# Reading a Binder Interface on a Plant Cyclin N-Terminal Domain

The target is a cyclin N-terminal domain-containing protein from Mesangiospermae.

Target sequence: MVSVLELSSNSLARLRRRLLEFLLHSSQKLIVRPIVKYTALSFFADRFFRSISRMRKAELFNDDGCWLLNPLTESNLQLFALVSIWISSKLHDSRPLSVKSLKSLGDVLITDQCFTTRDFAEAERVFMEVQSSDVD

Starting binder sequence: SYEEEVEKILKELFKALDEGDEEKVRELIRKLIKLGMTFFDVVLIYPEDQELFRRVLKIAMEIDEEREKLGEEELIDLKAKGLKALKKFIN

Predicted structure:
């Protein structure tokens, strides 16, 4: 299991591309409206990844104890990508995606780890906390 | 491969835009549509500029919101307009 924090710049760029493709594929499978899809891509690629890069540089993962960021793996990042779609649906839809539908999709697409509905809820809290701690 | 074919067509397309060859631009966009390429795929092929990424997301959303209402010729026109807007960020 290789932590994202140990990747070279080229490996990180390739990982980012794979995760964007994963997010796009997932949003198409979930049949979300365009506003939901593109907001999720923005939340994940523009804000979450930027926050992770700053936390990597600051070594904030050393003492946090958050299992989803320590180690930060590709499977955990796939979970955060699905969570970005979930948060976007809550923002834009009166009937947002259910966590059950996200878990069902994750069980199919995330091959190395099975995440529970509790894991999705925890990932949502972590996602929001990571973004709120990243001040310009 | 699919990615190599799409990248080749996109490079030809941006060259045709520079030359003002409107007929070639439309032809190349038809090829991309037949391949199933979305406007978002520009991000996946030219990925590393955050300003480009943000601009593509905005334009792709606008196109996706309108595409089901549009005939093929209007869709080609809309994609051409979006690519012109992105040209300065790609070259």

Every structure and every outcome below is computed by a model; none has been measured in an experiment.

## Helix 3 and its neighbouring loop

The first incumbent is the starting design. On the binder's helix 3, F40 rests against the target's L24 and L41, while L44 makes a backbone hydrogen bond to the target's R17. What happens with F40W and L44F, which put larger aromatic rings at both positions?

Result: the pair is predicted to weaken binding, and the incumbent stays. The model finds no reliable placement for the new side chains. Perhaps the added bulk is hard to fit here, though the two swaps are not separated.

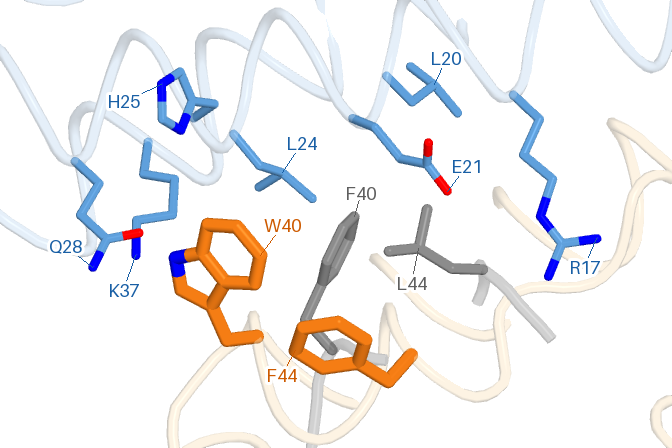
Close-up of F40W and L44F, with the old side chains gray, the new ones orange and the target's residues, including R17, L24 and K37, blue. Dashes in these pictures mark polar contacts in a single prediction; a bond that most other predictions lack is treated as absent in the text.

The next candidate carries Y2F, Y46F and P47V. Binder Y2, in a loop, has no lasting contact with the target. Y46, on helix 3, lightly meets the target's R17, and P47, in the loop after it, brushes R16. Do two lost hydroxyls and a valine help?

Result: this trio is predicted to be deleterious, so nothing carries forward. The pose is too uncertain to show which swap matters or why.

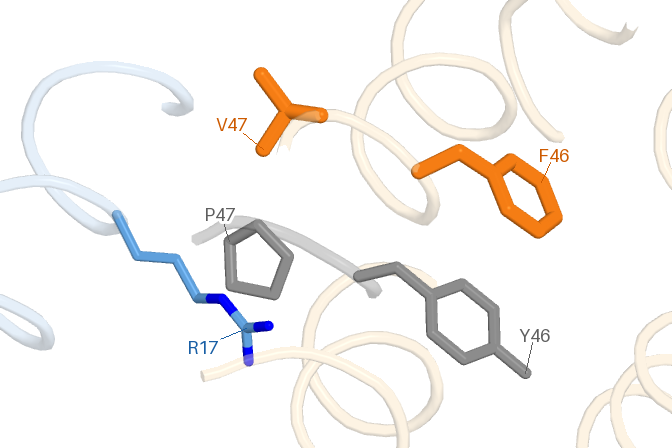
Close-up of P47V and Y46F, with the variant laid onto the pose before the swaps, near the target's R17.

## Helix 4 and the binder's first residues

Now consider F40E, F53L and L57A. F40 still covers the target's L24 and L41. On helix 4, F53 lies against A45, and L57 reaches Y38, L41 and S42. What does the interface make of an acid, a smaller hydrophobe and a near-bare alanine?

Result: binding is predicted to diminish, and the incumbent holds. No trustworthy contacts emerge for the variant. A likely factor is lost hydrophobic cover, since glutamate is charged and alanine is small, but F53L came along too and cannot be judged alone.

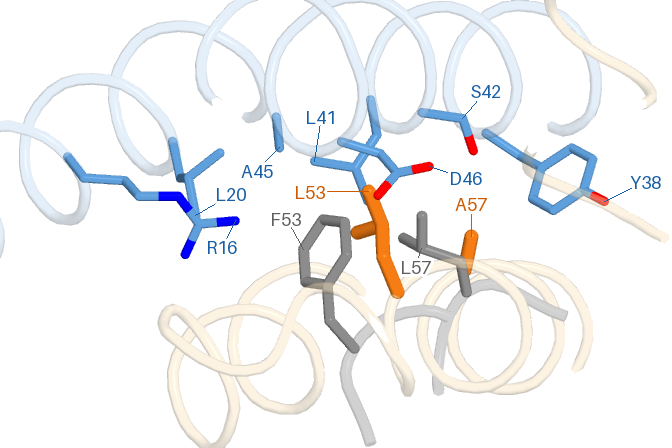
Close-up of F53L and L57A, with the target's Y38, L41, S42 and A45 among the residues drawn.

Y2F and P47V return, this time with A60G instead of Y46F. A60, on helix 4, touches the target's Y38; glycine would remove its methyl group. Does the change of company alter the answer?

Result: the candidate is predicted to strengthen binding and becomes the incumbent, carrying F2, V47 and G60. F2 now meets the target's H25, and V47 makes a backbone hydrogen bond to R16. G60 keeps only a faint contact with Y38, and binder E7 comes near the like-charged E21. The new aromatic contact at H25 may contribute, but the three swaps share the credit.

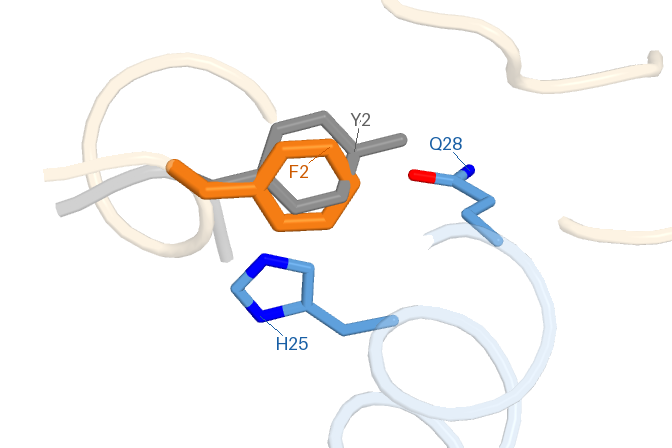
Close-up of Y2F, with the old binder laid onto the new pose, near the target's H25 and Q28.

What if the binder's start is changed again, with F2Y and E3F, while helix 4 takes M61G? F2 contacts the target's H25, E3 lies lightly near E21 and H25, and M61 covers I35 and Y38.

Result: the set is predicted to be deleterious, and F2, E3 and M61 remain. The variant's pose is unclear. Glycine has no side chain to replace methionine's hydrophobic contacts, which may be part of the cost.

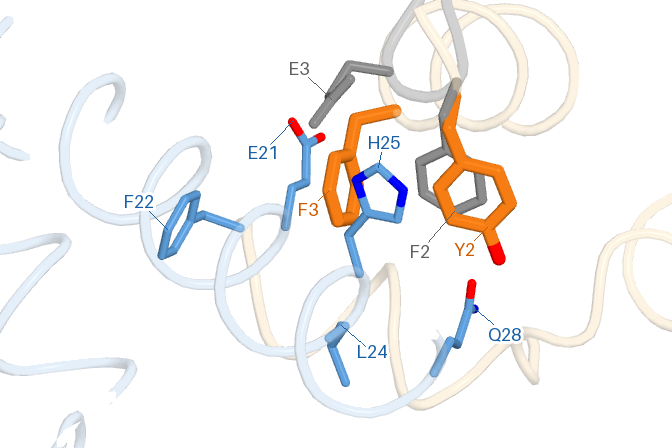
Close-up of E3F and F2Y, with the variant laid onto the pose before the swaps, near the target's E21, L24 and H25.

## Charged positions on helices 3 and 4

Two binder acids face the target's K37: D41 on helix 3, which also touches L24, and D64 on helix 4, which also contacts P34 and Y38 and hydrogen-bonds to Y38. Y46 rests on R17. How much depends on these residues if the candidate carries D41V, Y46S and D64N?

Result: a large loss is predicted, and all three swaps are dropped. No dependable pose is available, but valine and asparagine both lack the negative charge that pairs with K37, a plausible reason for the fall.

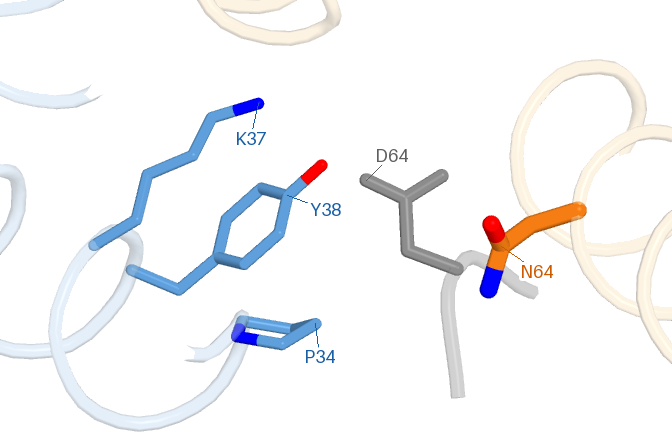
Close-up of D64N, with the variant laid onto the pose before the swap, near the target's P34, K37 and Y38.

Next come L44I on helix 3 and Q50R on helix 4. L44 touches the target's Y38. Q50 hydrogen-bonds to D46 and lies against the target's own R50. Is a positive charge welcome with an acid and two arginines nearby?

Result: yes, as modelled; the pair is predicted to boost binding, and I44 and R50 carry forward. Binder R50 forms a salt bridge with D46 despite lying near the target's R47 and R50, while I44 touches Y38 and L41. The F2 contact with H25 disappears. Opposite charges at D46 probably help, though L44I was not tested apart.

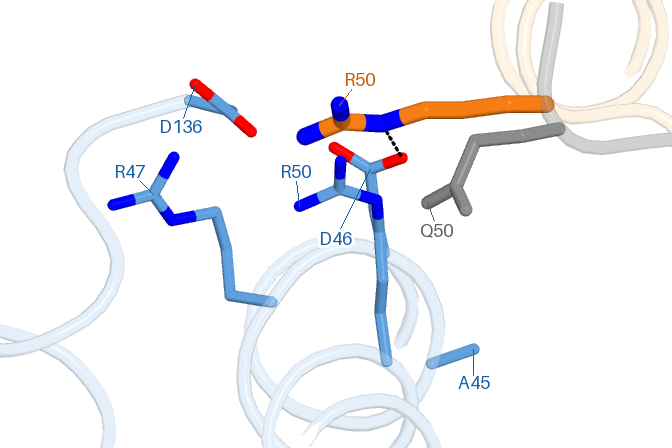
Close-up of Q50R, near the target's D46, R47, R50 and D136.

## Loop positions and the helix 4 contact at A45

The next swaps are E3R, T38N and M61Y. Loop residue E3 only grazes the target's R14 and R17, loop residue T38 has no steady contact, and M61 on helix 4 covers P34, I35 and Y38. Would a reversed charge, an amide and an aromatic ring suit these places?

Result: the combination is predicted to be beneficial and becomes the incumbent. R3 forms a salt bridge with the target's E21, N38 lightly meets K37 and Y38, and Y61 keeps all three of M61's neighbours. The new charge pairing at E21 is one possible contributor among the three swaps.

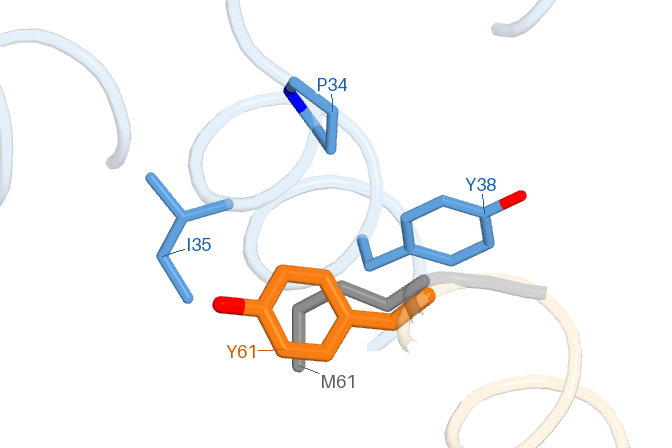
Close-up of M61Y, near the target's P34, I35 and Y38.

Should that R3 salt bridge be kept? The next candidate gives it up through R3P and adds V47Q and F53L. V47 holds the target's R16 through its backbone, and F53 lies against A45.

Result: binding is predicted to improve, so P3, Q47 and L53 carry forward. P3 has no steady contact. Q47 keeps the backbone bond to R16, and L53 reaches both A45 and D46. Elsewhere, binder R50 gains a salt bridge with D134 as E48 loses one with R17. The extra charge pairing at R50 may offset the lost ones, but no single swap earns the credit.

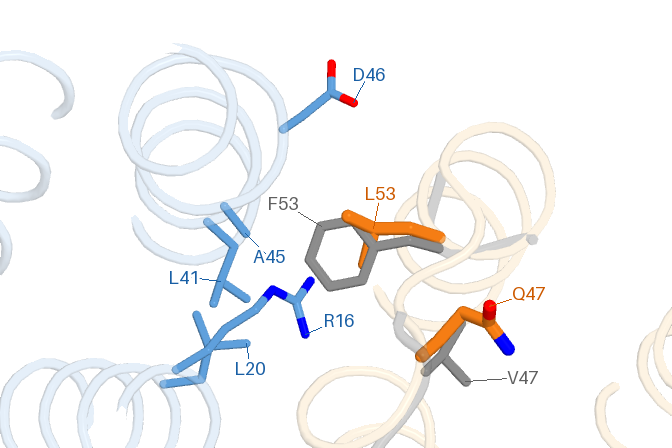
Close-up of F53L and V47Q, near the target's R16, L41, A45 and D46.

Two of those changes can be undone: Q47V and L53F, here joined by I90L on helix 5, away from any steady target contact. Q47 bonds to R16 through its backbone, and L53 touches A45 and D46. Does the interface tolerate the return?

Result: the candidate is predicted to be strongly deleterious, and the incumbent remains. V47 keeps its backbone bond and F53 keeps A45 but not D46. Binder R50 loses its hydrogen bond to the backbone of D46 and its salt bridge with D134, a loss that may explain part of the drop.

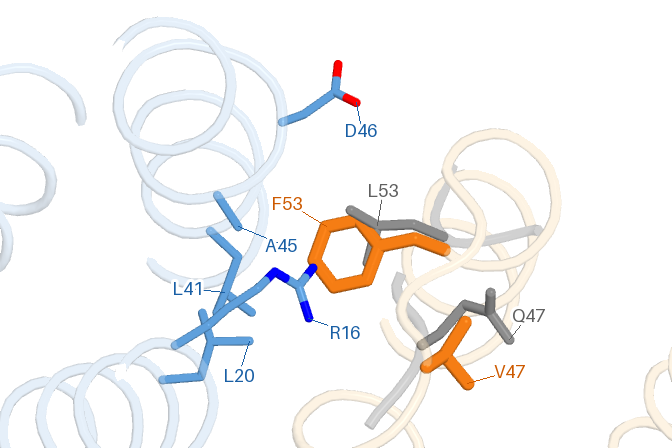
Close-up of L53F and Q47V, near the target's R16, L41, A45 and D46.

Leave Q47 alone, then, and try only L53F and I90L. The same L53 contacts with A45 and D46 are at stake, while I90 still has none.

Result: binding is again predicted to weaken greatly, so neither swap is kept. F53 touches A45 without D46, and L90 remains away from the target. The reduced contact at position 53 may matter, but I90L is still present and the lost contact seems small for so large a fall.

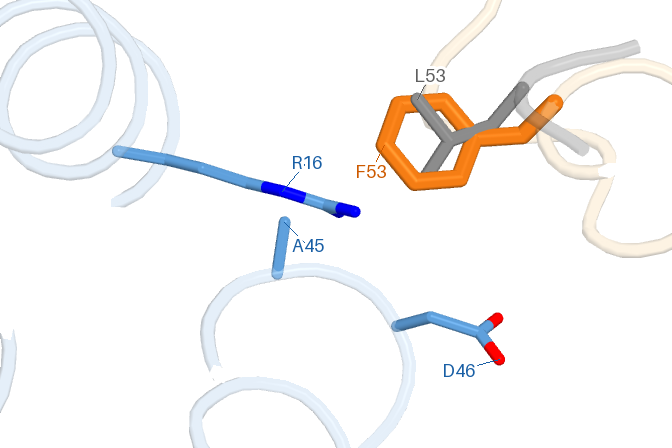
Close-up of L53F, near the target's R16, A45 and D46.

## Around Y46, and positions away from the target

Can M37L, Y46F and Q47V work together? M37, in a loop, has no steady contact; Y46 on helix 3 rests on the target's R17; Q47 makes its backbone bond to R16.

Result: the trio is predicted to diminish binding sharply, and the incumbent is unchanged. Yet F46 still meets R17, V47 still bonds to R16, and L37 remains without contact. The listed contacts do not explain the result.

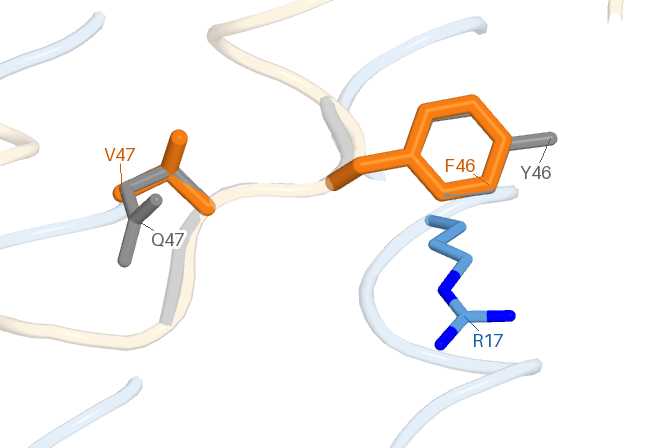
Close-up of Y46F and Q47V, near the target's R17.

K11I and L17I change helix 1, where neither residue steadily touches the target. L53F joins them at the contact with A45 and D46. What happens?

Result: a large weakening is predicted, and all three are set aside. F53 keeps both neighbours this time, but binder R50 loses its salt bridge with D134. That lost charge pairing may contribute; the helix 1 swaps remain possible causes too.

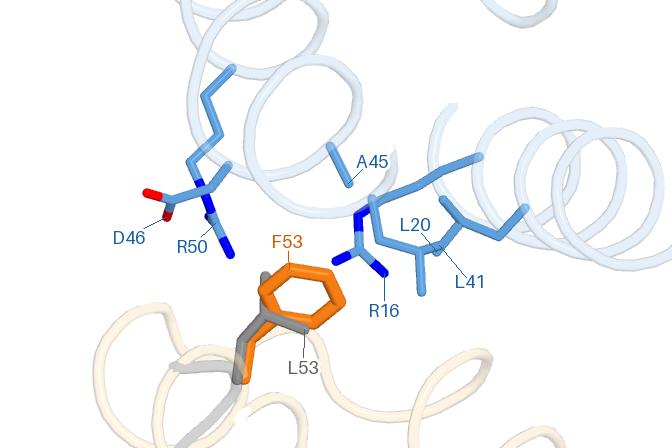
Close-up of L53F, near the target's L41, A45, D46 and R50.

Another candidate combines P3R, Y46F and I90L. P3 and I90 have no steady target contacts, whereas Y46 rests on R17. Could arginine at position 3 recover its earlier partner?

Result: the candidate is predicted to be far worse for binding, and P3, Y46 and I90 stay. Its pose is too uncertain to tell whether the partner returns, or to assign a cause.

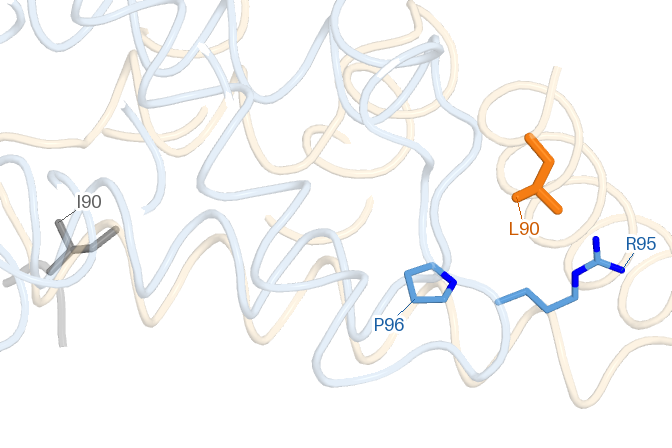
Close-up of I90L, with the variant laid onto the pose before the swap, near the target's R95 and P96.

## The edge at positions 3, 38 and 48

P3R appears again with L17I on helix 1 and K87L on helix 5. None of the three original residues has a steady target contact. Is a possible new salt bridge enough to help?

Result: these swaps are predicted to be markedly deleterious, so the incumbent stands. R3 does form a salt bridge with the target's E21, while I17 and L87 touch nothing steadily. The gained contact cannot explain the loss.

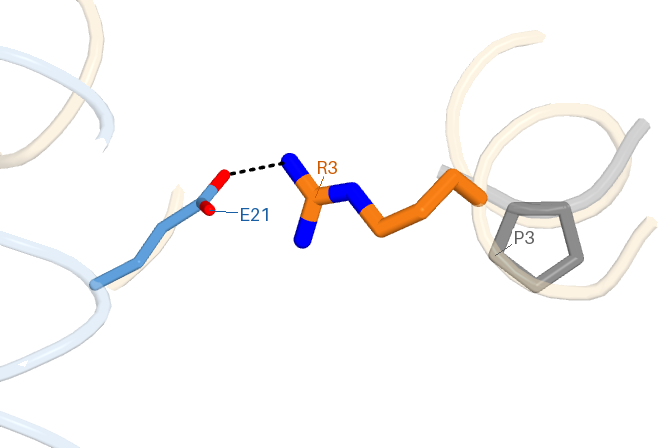
Close-up of P3R, near the target's E21.

What about N38D and E48M, both in loops? N38 lightly meets the target's K37, and E48 lies near A13, R16 and R17.

Result: binding is predicted to fall heavily, and N38 and E48 are retained. The new pose is unreliable. Methionine removes a negative charge near two arginines, which may hurt, but N38D is not separated from it.

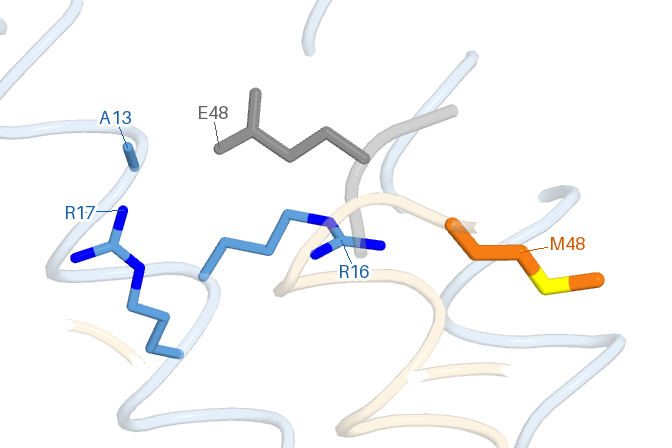
Close-up of E48M, with the variant laid onto the pose before the swap, near the target's A13, R16 and R17.

Finally, P3R is paired with E51D on helix 4. Neither P3 nor E51 steadily contacts the target, and aspartate keeps E51's charge on a shorter side chain. Does this gentler pairing change the outlook?

Result: no; the pair is predicted to weaken binding greatly and is not adopted. R3 again pairs with E21, but binder R50 loses its hydrogen bond to the backbone of D46 and its salt bridge with D134. Those losses may outweigh the gain.

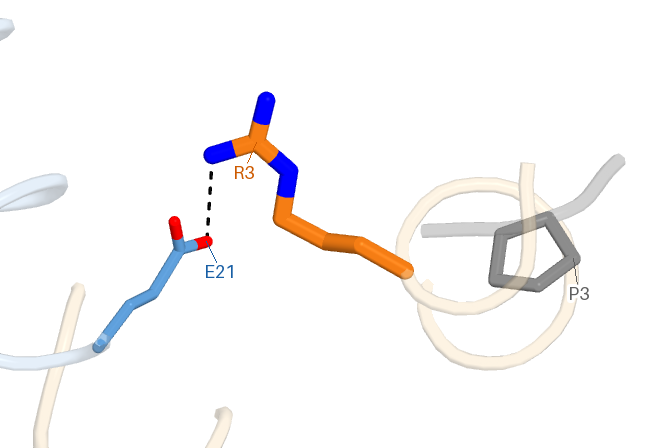
Close-up of P3R, with the old binder laid onto the new pose, near the target's E21.

The overall best is therefore the incumbent formed by R3P, V47Q and F53L. Relative to the start it carries Y2F, E3P, T38N, L44I, P47Q, Q50R, F53L, A60G and M61Y, and its predicted binding is far stronger.

Final binder sequence: SFPEEVEKILKELFKALDEGDEEKVRELIRKLIKLGMNFFDVVIIYQEDRELLRRVLKIGYEIDEEREKLGEEELIDLKAKGLKALKKFIN

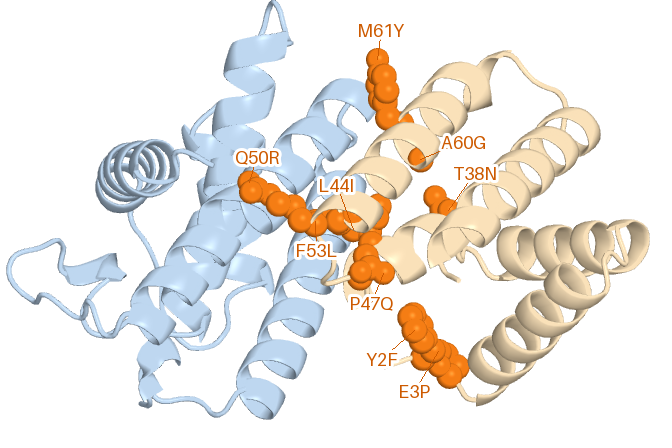
The whole final complex, with the target pale blue, the binder pale orange and the side chains that differ from the start shown as orange spheres.

## What this target wants from a binder

The predictions favor a helix 3 and helix 4 surface that combines hydrophobic cover with well-placed charge. Acids at D41 and D64 suit the target's K37; removing both, alongside Y46S, brings a large predicted loss. Arginine at position 50 suits the acids D46 and D134, and R54 also pairs with D46, though R54 was never varied.

Hydrophobic side chains fit positions 44, 53, 57 and 61, where they meet L41, A45 and the P34, I35 and Y38 patch. Isoleucine at 44 and tyrosine at 61 belong to improved combinations. Leucine at 53 does too, and every return to phenylalanine fares far worse, always with other swaps. Keeping F40 and Y46 is the cautious choice, since every set that changes either is predicted to be worse. At position 47, the backbone bond to R16 survives with either valine or glutamine, so that bond alone cannot rank them.

Avoid assuming that one more salt bridge must help. R3 pairs with E21 in both better and worse candidates, and the best design has proline there. Retaining E48 near R16 and R17 is also sensible, though its test was shared. Finally, treat positions far from the target with care: several sets that include them are predicted to do badly without a contact to explain it.